Target, a TfoX N-terminal domain-containing protein from Actinomycetes (possibly a single domain of it): MTAPDSDARALLASRIRALLTTQPNVRERTMFGGVSFMVDERMAVAAGRDGDLLVRTNPDDYQAHLERGAVQAEMGNNRPMGRGWLKVPAAALASESELGFWLEIGLQSGSLRD

Starting antibody Fv: VH: EVKLEESGGGLVQPGGSMKLSCAASGFPFDAVAIDWVRQSPEKGLEWVAEIEPPDVSGAIHYAESVKGRFTVSRDDSKSSVYLQMNSLRAEDTGIYYCSGVLSKYWGQGTLVTVSA VL: QVVLTQSPGIMSASPGEKVTITCSASSSVGRIYWFQQKPGTSPKLWIYSTSNLVSGVPARFRGSGSGTSYSLTISRMEAEDAATYYCQQLSSYPKTFGGGTKLEIK

Predicted starting complex, target first:
Amino acid sequence: MTAPDSDARALLASRIRALLTTQPNVRERTMFGGVSFMVDERMAVAAGRDGDLLVRTNPDDYQAHLERGAVQAEMGNNRPMGRGWLKVPAAALASESELGFWLEIGLQSGSLRD
Amino acid sequence: EVKLEESGGGLVQPGGSMKLSCAASGFPFDAVAIDWVRQSPEKGLEWVAEIEPPDVSGAIHYAESVKGRFTVSRDDSKSSVYLQMNSLRAEDTGIYYCSGVLSKYWGQGTLVTVSA
Amino acid sequence: QVVLTQSPGIMSASPGEKVTITCSASSSVGRIYWFQQKPGTSPKLWIYSTSNLVSGVPARFRGSGSGTSYSLTISRMEAEDAATYYCQQLSSYPKTFGGGTKLEIK
């Protein structure tokens, strides 16, 4: 659980960092259980322990994103985070263009409030 | 201060071979996919190939028009991507670009002319 | 493979006119990327993921669309906007570009 999960999180974080090198107002923070990428001090996306991506989303788009392959984001043991948040499984992030799509969703939604 | 620079273009006869290079700097090269894209007056912009970093997936994709003739590779220790082009045809003539970081950055291009 | 058809192929506009360039996909793509290219230069990413302006792109540009129908709009044409515009889809392999729209200033 430790080394492989830590490697997957670190790899995803490095991919996010690389793709966001020129985005203004994005800051990286190490936060509870992951590496978070902040827009104007609000979390837009985070690299999770298993290489899953946590993504802030406009609640109006939540259902459409589930249909695209995101899943409900959870905290702790099955505690939903609400319709402003999605988890994208690591398997859905293998291609750079798919990772880029979800990053763009999170960046566009980073100024929104839950 | 992201930079991509293509090199290796020139004049080649049909059926010949040529190897293009793309040198990159200013971003974490080992975390970024690199694409080859070419441009001609007849076809405009045409995607040619993509190579993912090996630690991500190592996936390689080609346009159907070049599959079997072109090979893309990367050397992350030199921050470079290569395009080996074999069995060249007149329709392969064009300016060849590399691009990266979700198509944000492009090199200046290198001209490949395939002519008898 | 997804074919992107841009319309018109070439057009002219006077300063201050509204310009609309379209990009139609042969199947649903979910999102489109737009590039601007001026003679002698490389393409520049201009609008990403359908509607988001790259930093530094003037606010008079707008991207919109969904499914198979997408557009780039300039609310008020400026001389500096004269260029060739390309759309691209990244949703499926092979990645494909539209044929381009050459926009000229009158």
């Amino acid at each position: 659980m430790t080394a492989p999960d830590s490697d997957a999180r670190a790899l995803l974080a490095s991919r996010i960092r690389a793709l966001l090198t020129t985005q203004p107002n994005v800051r990286e923070r190490t936060m509870f259980g992951g590496v978070s990428f902040m827009v104007d001090e609000r979390m837009a996306v985070a690299a999770g322990r298993d290489g899953d991506l946590l993504v802030r989303t406009n609640p109006d788009d939540y259902q459409a994103h589930l249909e695209r392959g995101a899943v409900q984001a959870e905290m702790g043991n099955n505690r939903p985070m609400g319709r402003g948040w999605l988890k994208v499984p690591a398997a859905a992030l293998a291609s750079e263009s798919e990772l880029g799509f979800w990053l763009e969703i999170g960046l566009q939604s980073g100024s929104l409030r839950d | 201060e992201v930079k991509l620079e293509e090199s290796g273009g020139g004049l080649v006869q049909p059926g010949g071979s040529m190897k293009l290079s793309c040198a990159a700097s200013g971003f974490p090269f080992d975390a970024v996919a690199i694409d080859w894209v070419r441009q001609s007056p007849e076809k405009g912009l045409e995607w040619v190939a993509e190579i993912e970093p090996p630690d991500v997936s190592g996936a390689i994709h080609y346009a159907e028009s070049v599959k079997g003739r072109f090979t893309v590779s990367r050397d992350d220790s030199k921050s470079s991507v290569y395009l080996q082009m074999n069995s060249l045809r007149a329709e392969d003539t064009g300016i060849y670009y590399c691009s990266g970081v979700l198509s944000k950055y492009w090199g200046q291009g290198t001209l490949v002319t395939v002519s008898a | 493979q997804v074919v992107l058809t841009q319309s018109p192929g070439i057009m002219s506009a006077s300063p201050g006119e509204k310009v609309t360039i379209t990009c139609s996909a042969s199947s649903s793509v979910g999102r489109i990327y737009w590039f601007q290219q001026k003679p002698g230069t490389s393409p520049k990413l201009w609008i990403y993921s359908t509607s988001n302006l790259v930093s530094g792109v003037p606010a008079r540009f707008r991207g919109s669309g969904s499914g198979t129908s997408y557009s780039l709009t300039i609310s008020r044409m400026e001389a500096e906007d004269a260029a060739t515009y390309y759309c691209q889809q990244l949703s499926s392999y092979p990645k494909t570009f539209g044929g381009g729209t050459k926009l000229e200033i009158k």

Binder residues carry the prefix H: (heavy) or L: (light) and are numbered sequentially along each chain; unprefixed residues belong to the target. The site is mostly helical, with Leu11, Arg15, Ala18 and Leu19 on one stretch, Glu96, Ser97, Phe101 and Glu104 on another, and Arg68 and the Thr21–Gln23 loop alongside. Initially the heavy chain covers the first stretch and Glu96, while the light chain lies over Ser97, Phe101 and Glu104.

All structures and outcomes here come from structure prediction, and no binding was measured. Each round modifies the baseline, the best design so far.

## Round 1: H:Val32

Changing H:valine 32 to phenylalanine greatly reduces predicted binding. The valine only grazes Ala18 and Glu96, and with phenylalanine the model cannot place the antibody reliably. The position probably lacks room for an aromatic ring.

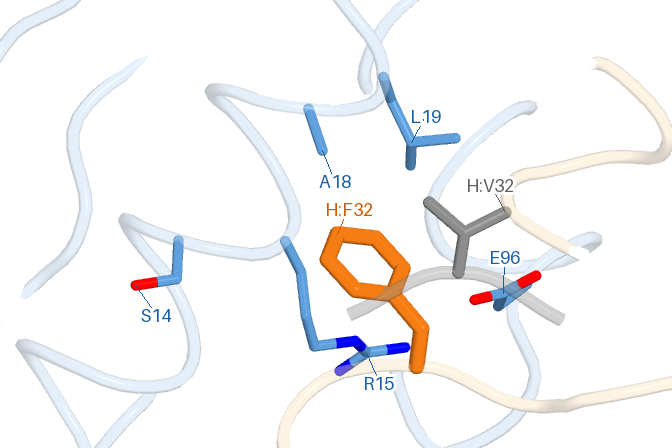
H:valine 32 to phenylalanine near Ala18, Leu19 and Glu96, with the old side chain gray, the new one orange and target residues blue. Only one of the repeated predictions is pictured each time, with dashes for its possible hydrogen bonds; some don't hold up in repeat predictions, and the text doesn't count them.

## Round 2: H:Ala31 and L:Asn52

With H:alanine 31 to serine and L:asparagine 52 to aspartate, the design is predicted to bind far worse. The original residues rest against Arg15 and Gln108, respectively, and the variant has no dependable pose. Aspartate could be repelled by nearby Glu104, but the two changes cannot be separated.

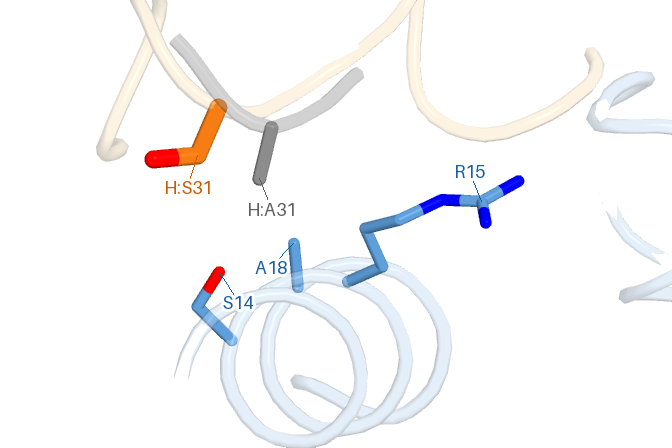
H:alanine 31 to serine near Ser14, Arg15 and Ala18, superposed on the baseline pose.

## Round 3: H:Val32, H:Ala33 and H:Leu102

H:valine 32 to histidine, H:alanine 33 to arginine and H:leucine 102 to serine are together strongly disfavored by the calculation. In the baseline, H:Ala33 hydrogen-bonds to Glu96 through its backbone, and H:Leu102 lies against Leu19, Glu96 and Gly100. No clear binding mode remains, perhaps because bulk is added beside Glu96 while hydrophobic contact is removed.

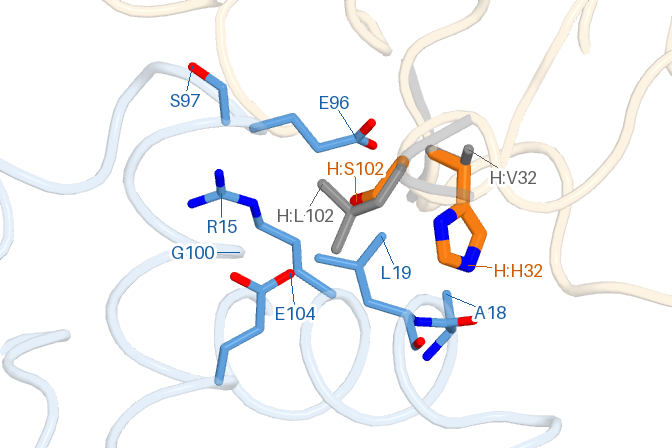
H:leucine 102 to serine and H:valine 32 to histidine near Ala18, Leu19, Glu96 and Gly100, superposed on the baseline pose.

## Round 4: H:Leu102

H:leucine 102 to tyrosine makes the design much less likely to bind, by the model. This change alone leaves the pose uncertain. The space among Leu19, Glu96 and Gly100 seems to fit leucine better than a longer, rigid ring.

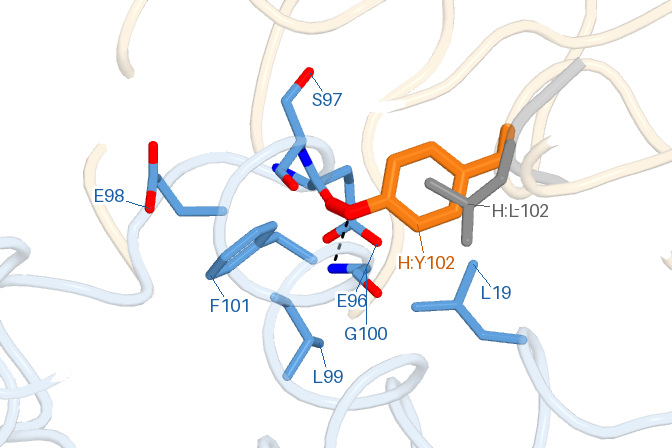
H:leucine 102 to tyrosine near Leu19, Glu96 and Gly100.

## Round 5: H:Ile34, H:Asp55 and L:Ser51

Predicted binding is improved by H:isoleucine 34 to methionine, H:aspartate 55 to alanine and L:serine 51 to alanine. H:34 and L:51 make no lasting target contact before or after, and H:55 still just brushes Leu11. Elsewhere, L:Arg31 gains a hydrogen bond to Ser97 and L:Ser49 loses its bond to Glu104. Removing a charge beside hydrophobic Leu11 may help, although the contacts do not clearly explain the gain. All three changes enter the baseline.

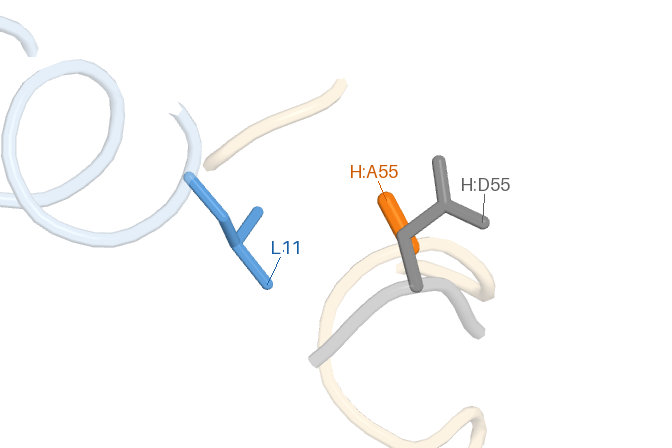
H:aspartate 55 to alanine beside Leu11.

## Round 6: L:Gly30

With L:glycine 30 to aspartate, the modelled interface improves greatly. Glycine makes no stable contact, whereas aspartate forms a salt bridge with Arg68 and leans on Phe101. Pairing with Arg68 is the likely benefit, especially as the starting design holds the positive L:Arg31 close to it.

The heavy chain also adjusts: H:Ala55 settles against Leu11, H:Val56 reaches Ala94, H:Leu102 gains a backbone hydrogen bond to Glu96, and a like-charge approach between H:Glu52 and Glu96 eases. Contacts of H:Tyr105 with Thr22 and L:Tyr48 with Glu104 are lost. The aspartate is carried forward.

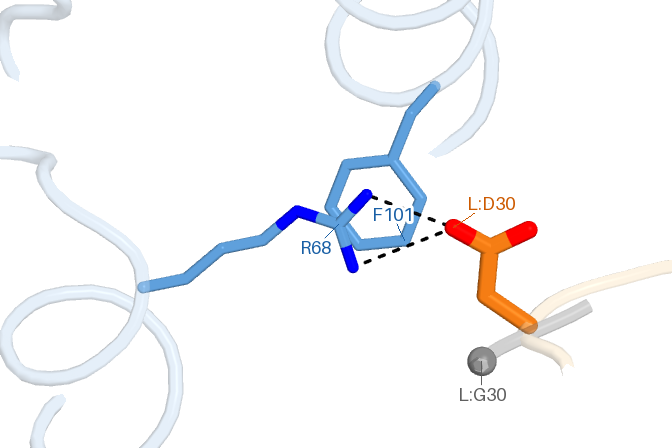
L:glycine 30 to aspartate with Arg68 and Phe101.

## Round 7: L:Tyr48

Changing L:tyrosine 48 to leucine reduces predicted binding. This framework tyrosine both lies against Gln23 and hydrogen-bonds to it, while leucine only skims Glu104. The hydrogen bond to Glu104 also passes from L:Asn52 to L:Ser49. Leucine appears too short to engage Gln23, and the baseline keeps tyrosine.

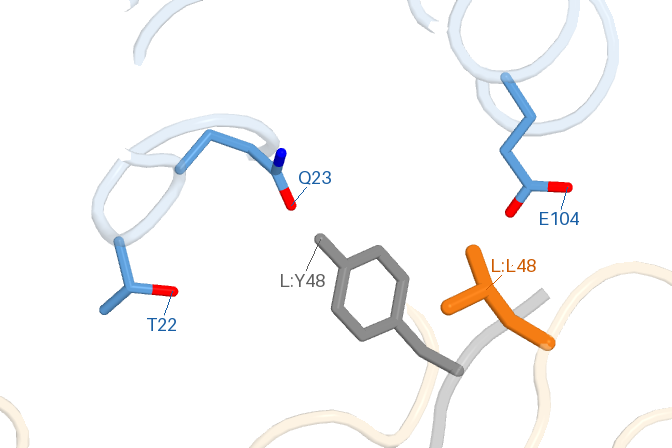
L:tyrosine 48 to leucine near Thr22, Gln23 and Glu104.

## Round 8: H:Ala33, H:Tyr105 and L:Tyr93

The combination of H:alanine 33 to arginine, H:tyrosine 105 to glutamine and L:tyrosine 93 to asparagine is predicted to bind much worse. The baseline residues contact Glu96, hydrogen-bond to Thr21 and graze Ser95, respectively; the variant cannot be positioned with confidence. Arginine at H:33 recurs from round 3 and may be too large despite complementing the charge of Glu96, but neither round isolates it.

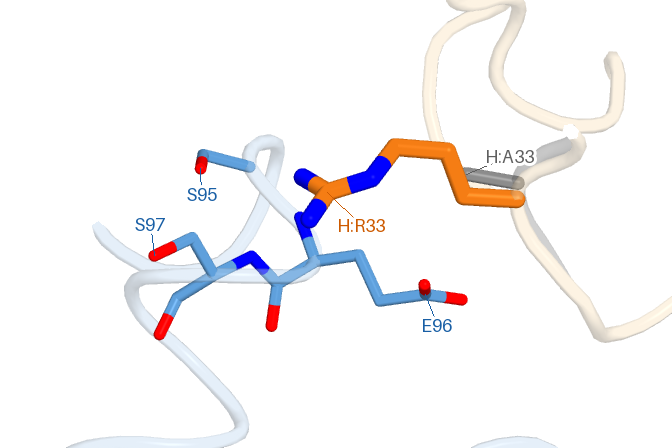
H:alanine 33 to arginine near Ser95, Glu96 and Ser97, superposed on the baseline pose.

## Round 9: H:Lys104, L:Asp30 and L:Asn52

H:lysine 104 to leucine, L:aspartate 30 to glutamate and L:asparagine 52 to isoleucine are disfavored by the calculation. Leucine keeps the Thr22 contact, and glutamate keeps the Arg68 salt bridge and Phe101 contact. Isoleucine gives up the hydrogen bond to Glu104 and rests on Gln108, although L:Arg31 and L:Ser49 gain polar contacts with Glu104. With so much preserved or replaced, the cause is unclear, and the baseline stands.

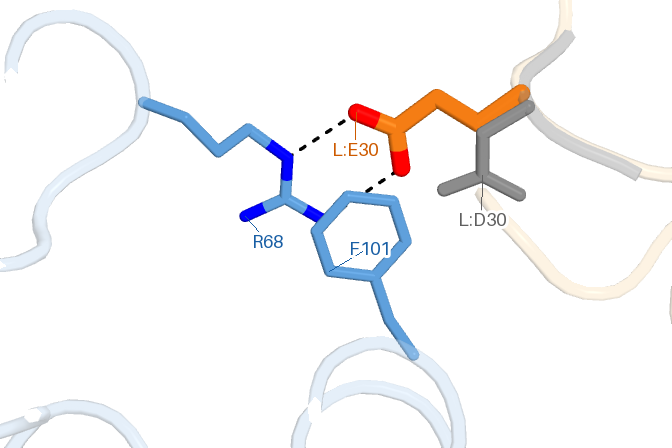
L:aspartate 30 to glutamate with Arg68 and Phe101.

## Round 10: H:Ala31 and L:Leu90

The modelled interface deteriorates with H:alanine 31 to threonine and L:leucine 90 to arginine. Threonine touches Ser14 and Arg15 as alanine does. Arginine retains the backbone hydrogen bond to Ser97 but loses the packing there. The heavy-chain contacts gained in round 6 disappear, while new ones form at Gly100 and Thr22. This suggests a small, unhelpful shift in the pose, which either change could cause. Neither is kept.

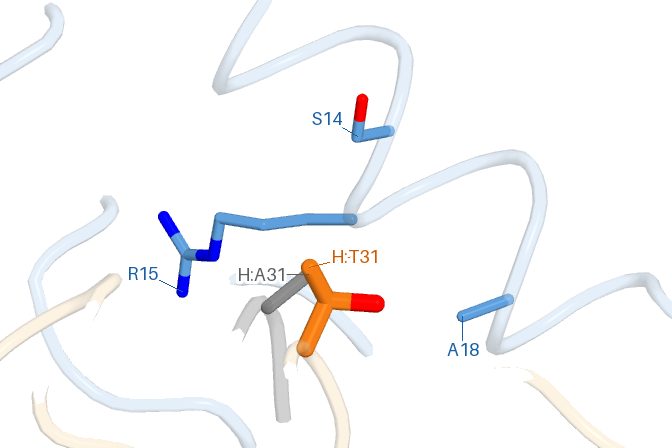
H:alanine 31 to threonine near Ser14, Arg15 and Ala18.

## Round 11: H:Ala33 and H:Val56

Predicted binding is sharply reduced by H:alanine 33 to aspartate and H:valine 56 to aspartate. The model finds no trustworthy arrangement. On the baseline geometry, one carboxylate would face Glu96, and the other would replace a valine nestled among Leu11, Arg15 and Ala94. Charge repulsion and lost hydrophobic contact are both plausible costs.

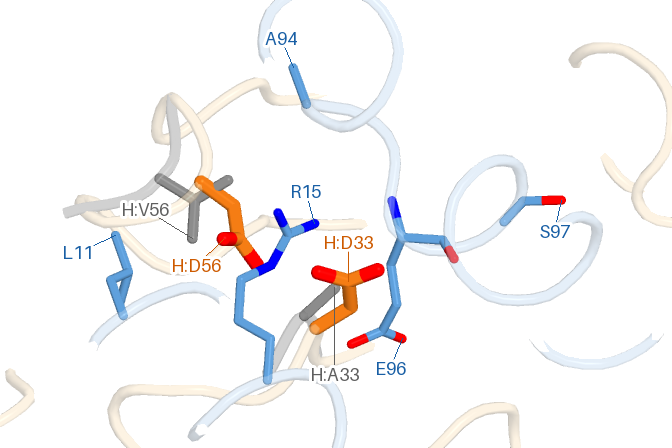
H:valine 56 to aspartate and H:alanine 33 to aspartate near Leu11, Arg15, Ala94 and Glu96, superposed on the baseline pose.

## Round 12: H:Ala33, L:Tyr48 and L:Asn52

With H:alanine 33 to proline, L:tyrosine 48 to aspartate and L:asparagine 52 to threonine, the design is far less likely to bind, by the model. Proline still touches Glu96 but, lacking a backbone NH, loses the hydrogen bond. Aspartate abandons Gln23, and threonine no longer bonds to Glu104. H:Glu52 also loses its bond to the Glu96 backbone. These losses, spread across both chains, probably add up.

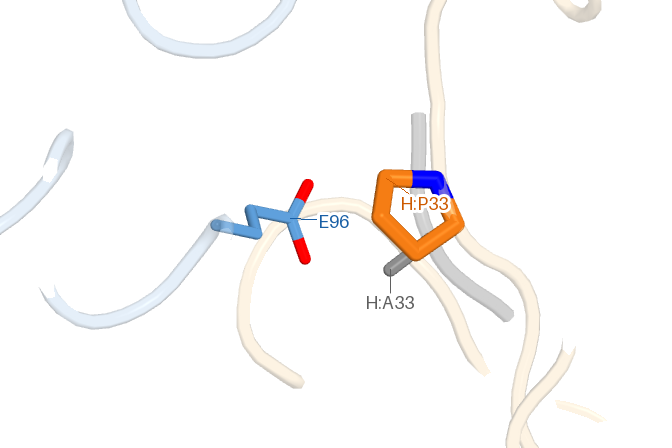
H:alanine 33 to proline beside Glu96.

## Round 13: H:Ala33, H:Leu102 and L:Leu90

H:alanine 33 to proline, H:leucine 102 to tyrosine and L:leucine 90 to serine give a design predicted to bind far worse. All three original residues make backbone hydrogen bonds to Glu96 or Ser97, and the variant has no well-defined pose. The tyrosine was damaging alone in round 4, so it may be enough to explain this result.

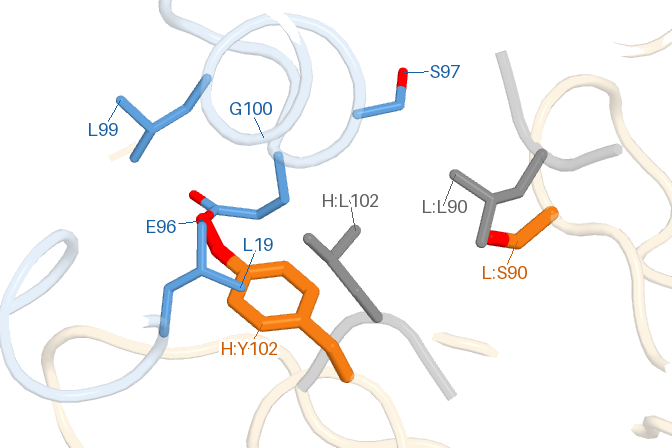
H:leucine 102 to tyrosine and L:leucine 90 to serine near Leu19, Glu96 and Ser97.

## Round 14: H:Lys104, L:Leu90 and L:Ser91

Predicted binding is essentially unchanged by H:lysine 104 to alanine, L:leucine 90 to isoleucine and L:serine 91 to aspartate. Alanine loosens the Thr22 contact, isoleucine preserves both the backbone bond and the packing at Ser97, and L:91 remains peripheral to Ser97. These positions appear to have some latitude. The baseline is retained.

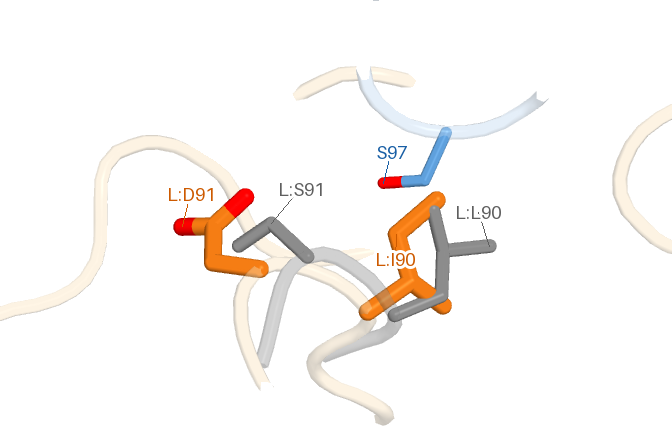
L:leucine 90 to isoleucine and L:serine 91 to aspartate beside Ser97.

## Round 15: H:Glu52

H:glutamate 52 to arginine is heavily disfavored by the calculation. The glutamate hydrogen-bonds to the backbone of Glu96, and replacing it leaves the complex unresolved. A positive charge near Glu96 looks attractive, but arginine is larger and cannot accept a backbone hydrogen bond as a carboxylate can. Geometry seems to outweigh charge here.

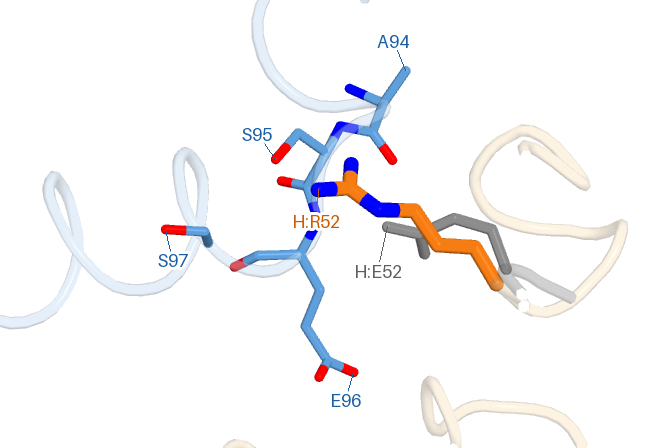
H:glutamate 52 to arginine near Ser95, Glu96 and Ser97, superposed on the baseline pose.

## Round 16: H:Ser57, H:Lys104 and L:Ser49

The modelled interface deteriorates severely with H:serine 57 to phenylalanine, H:lysine 104 to asparagine and L:serine 49 to lysine. The original residues lie by Ala94, Thr22 and Glu104, respectively, and no convincing pose survives. Since H:104 can be shortened in round 14, crowding from the enlarged serine positions is the likelier, though untested, explanation.

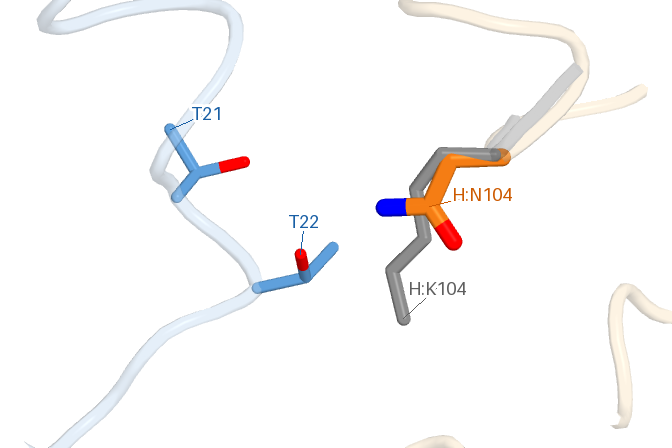
H:lysine 104 to asparagine near Thr21 and Thr22, superposed on the baseline pose.

## Round 17: H:Pro53 and H:Lys104

With H:proline 53 to isoleucine and H:lysine 104 to alanine, the design is predicted to bind better. Proline has no persistent contact, whereas isoleucine lies against Arg15, presumably along its aliphatic portion. Alanine again loosens the Thr22 contact. H:Ala31 releases Arg15, and H:Leu102 loses its backbone bond to Glu96. The new isoleucine contact is a plausible source of the gain, but it is not tested alone. Both changes join the baseline.

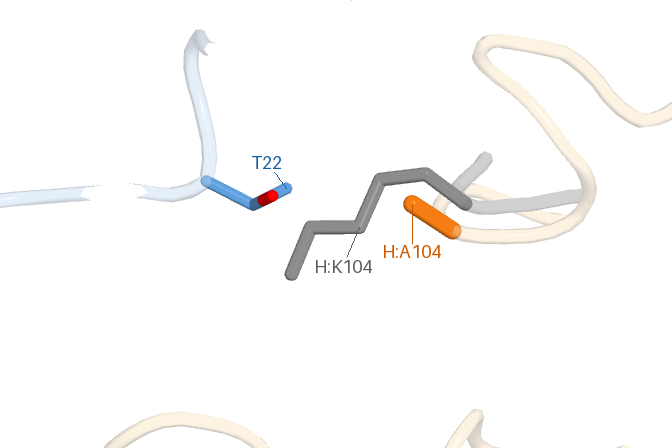
H:lysine 104 to alanine beside Thr22.

## Round 18: H:Tyr105 and L:Leu90

H:tyrosine 105 to leucine and L:leucine 90 to valine leave predicted binding about the same. Leucine keeps the Thr22 contact but loses the hydrogen bond to Thr21, and valine keeps the backbone bond to Ser97. Hydrogen bonds from L:Arg31 to Ser97, L:Tyr48 to Gln23 and L:Asn52 to Glu104 are also lost. New packing at Thr21, Leu19 and Gly100 may compensate. The changes are not adopted.

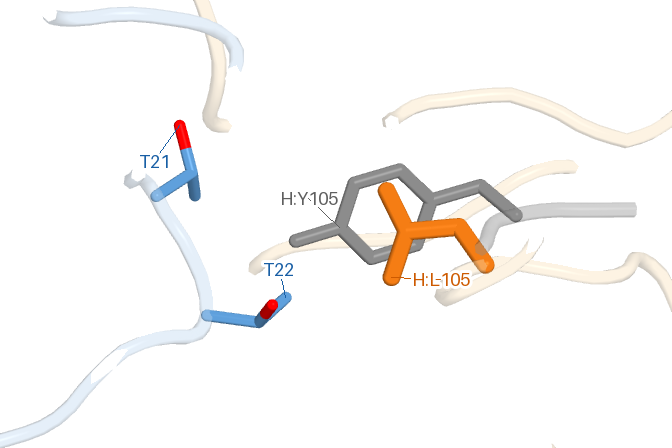
H:tyrosine 105 to leucine near Thr21 and Thr22.

## Final design

The best design is that of round 17: VH: EVKLEESGGGLVQPGGSMKLSCAASGFPFDAVAMDWVRQSPEKGLEWVAEIEIPAVSGAIHYAESVKGRFTVSRDDSKSSVYLQMNSLRAEDTGIYYCSGVLSAYWGQGTLVTVSA VL: QVVLTQSPGIMSASPGEKVTITCSASSSVDRIYWFQQKPGTSPKLWIYSTANLVSGVPARFRGSGSGTSYSLTISRMEAEDAATYYCQQLSSYPKTFGGGTKLEIK

It carries H:Met34, H:Ile53, H:Ala55, H:Ala104, L:Asp30 and L:Ala51. It is predicted to bind far better than the starting antibody, and its interface is modelled with confidence.

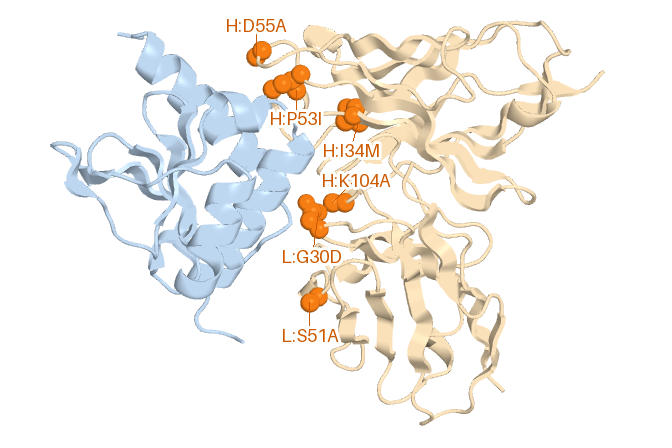
The final complex, with the target pale blue, the binder pale orange and side chains that differ from the start as orange spheres.

## What the predictions favor

The clearest gain comes from an acidic side chain at L:30, where aspartate pairs with Arg68 and rests on Phe101. Around Glu96 and Ser97, the predictions favor preserving hydrogen bonds that involve backbone atoms, with alanine at H:33, glutamate at H:52 and a branched aliphatic residue at L:90.

The surface from Leu11 to Leu19 suits small or medium nonpolar side chains: H:Ala55 at Leu11, H:Ile53 and H:Val56 at Arg15, H:Pro28 and H:Val32 at Ala18, and H:Val101 and H:Leu102 at Leu19. At the edge, tyrosine is preferred to leucine at L:48 beside Gln23, and small polar residues at L:49 and L:52 meet Glu104. H:104 and H:105, by Thr22, appear more permissive.

The changes most clearly to avoid are phenylalanine at H:32, tyrosine at H:102 and arginine at H:52. Charged residues or proline at H:33, and aspartate at H:56, are also suspect, though seen only alongside other changes. In the model, an opposite charge helps at an unused position within reach of Arg68, but does not make up for disturbing the close fit around Glu96.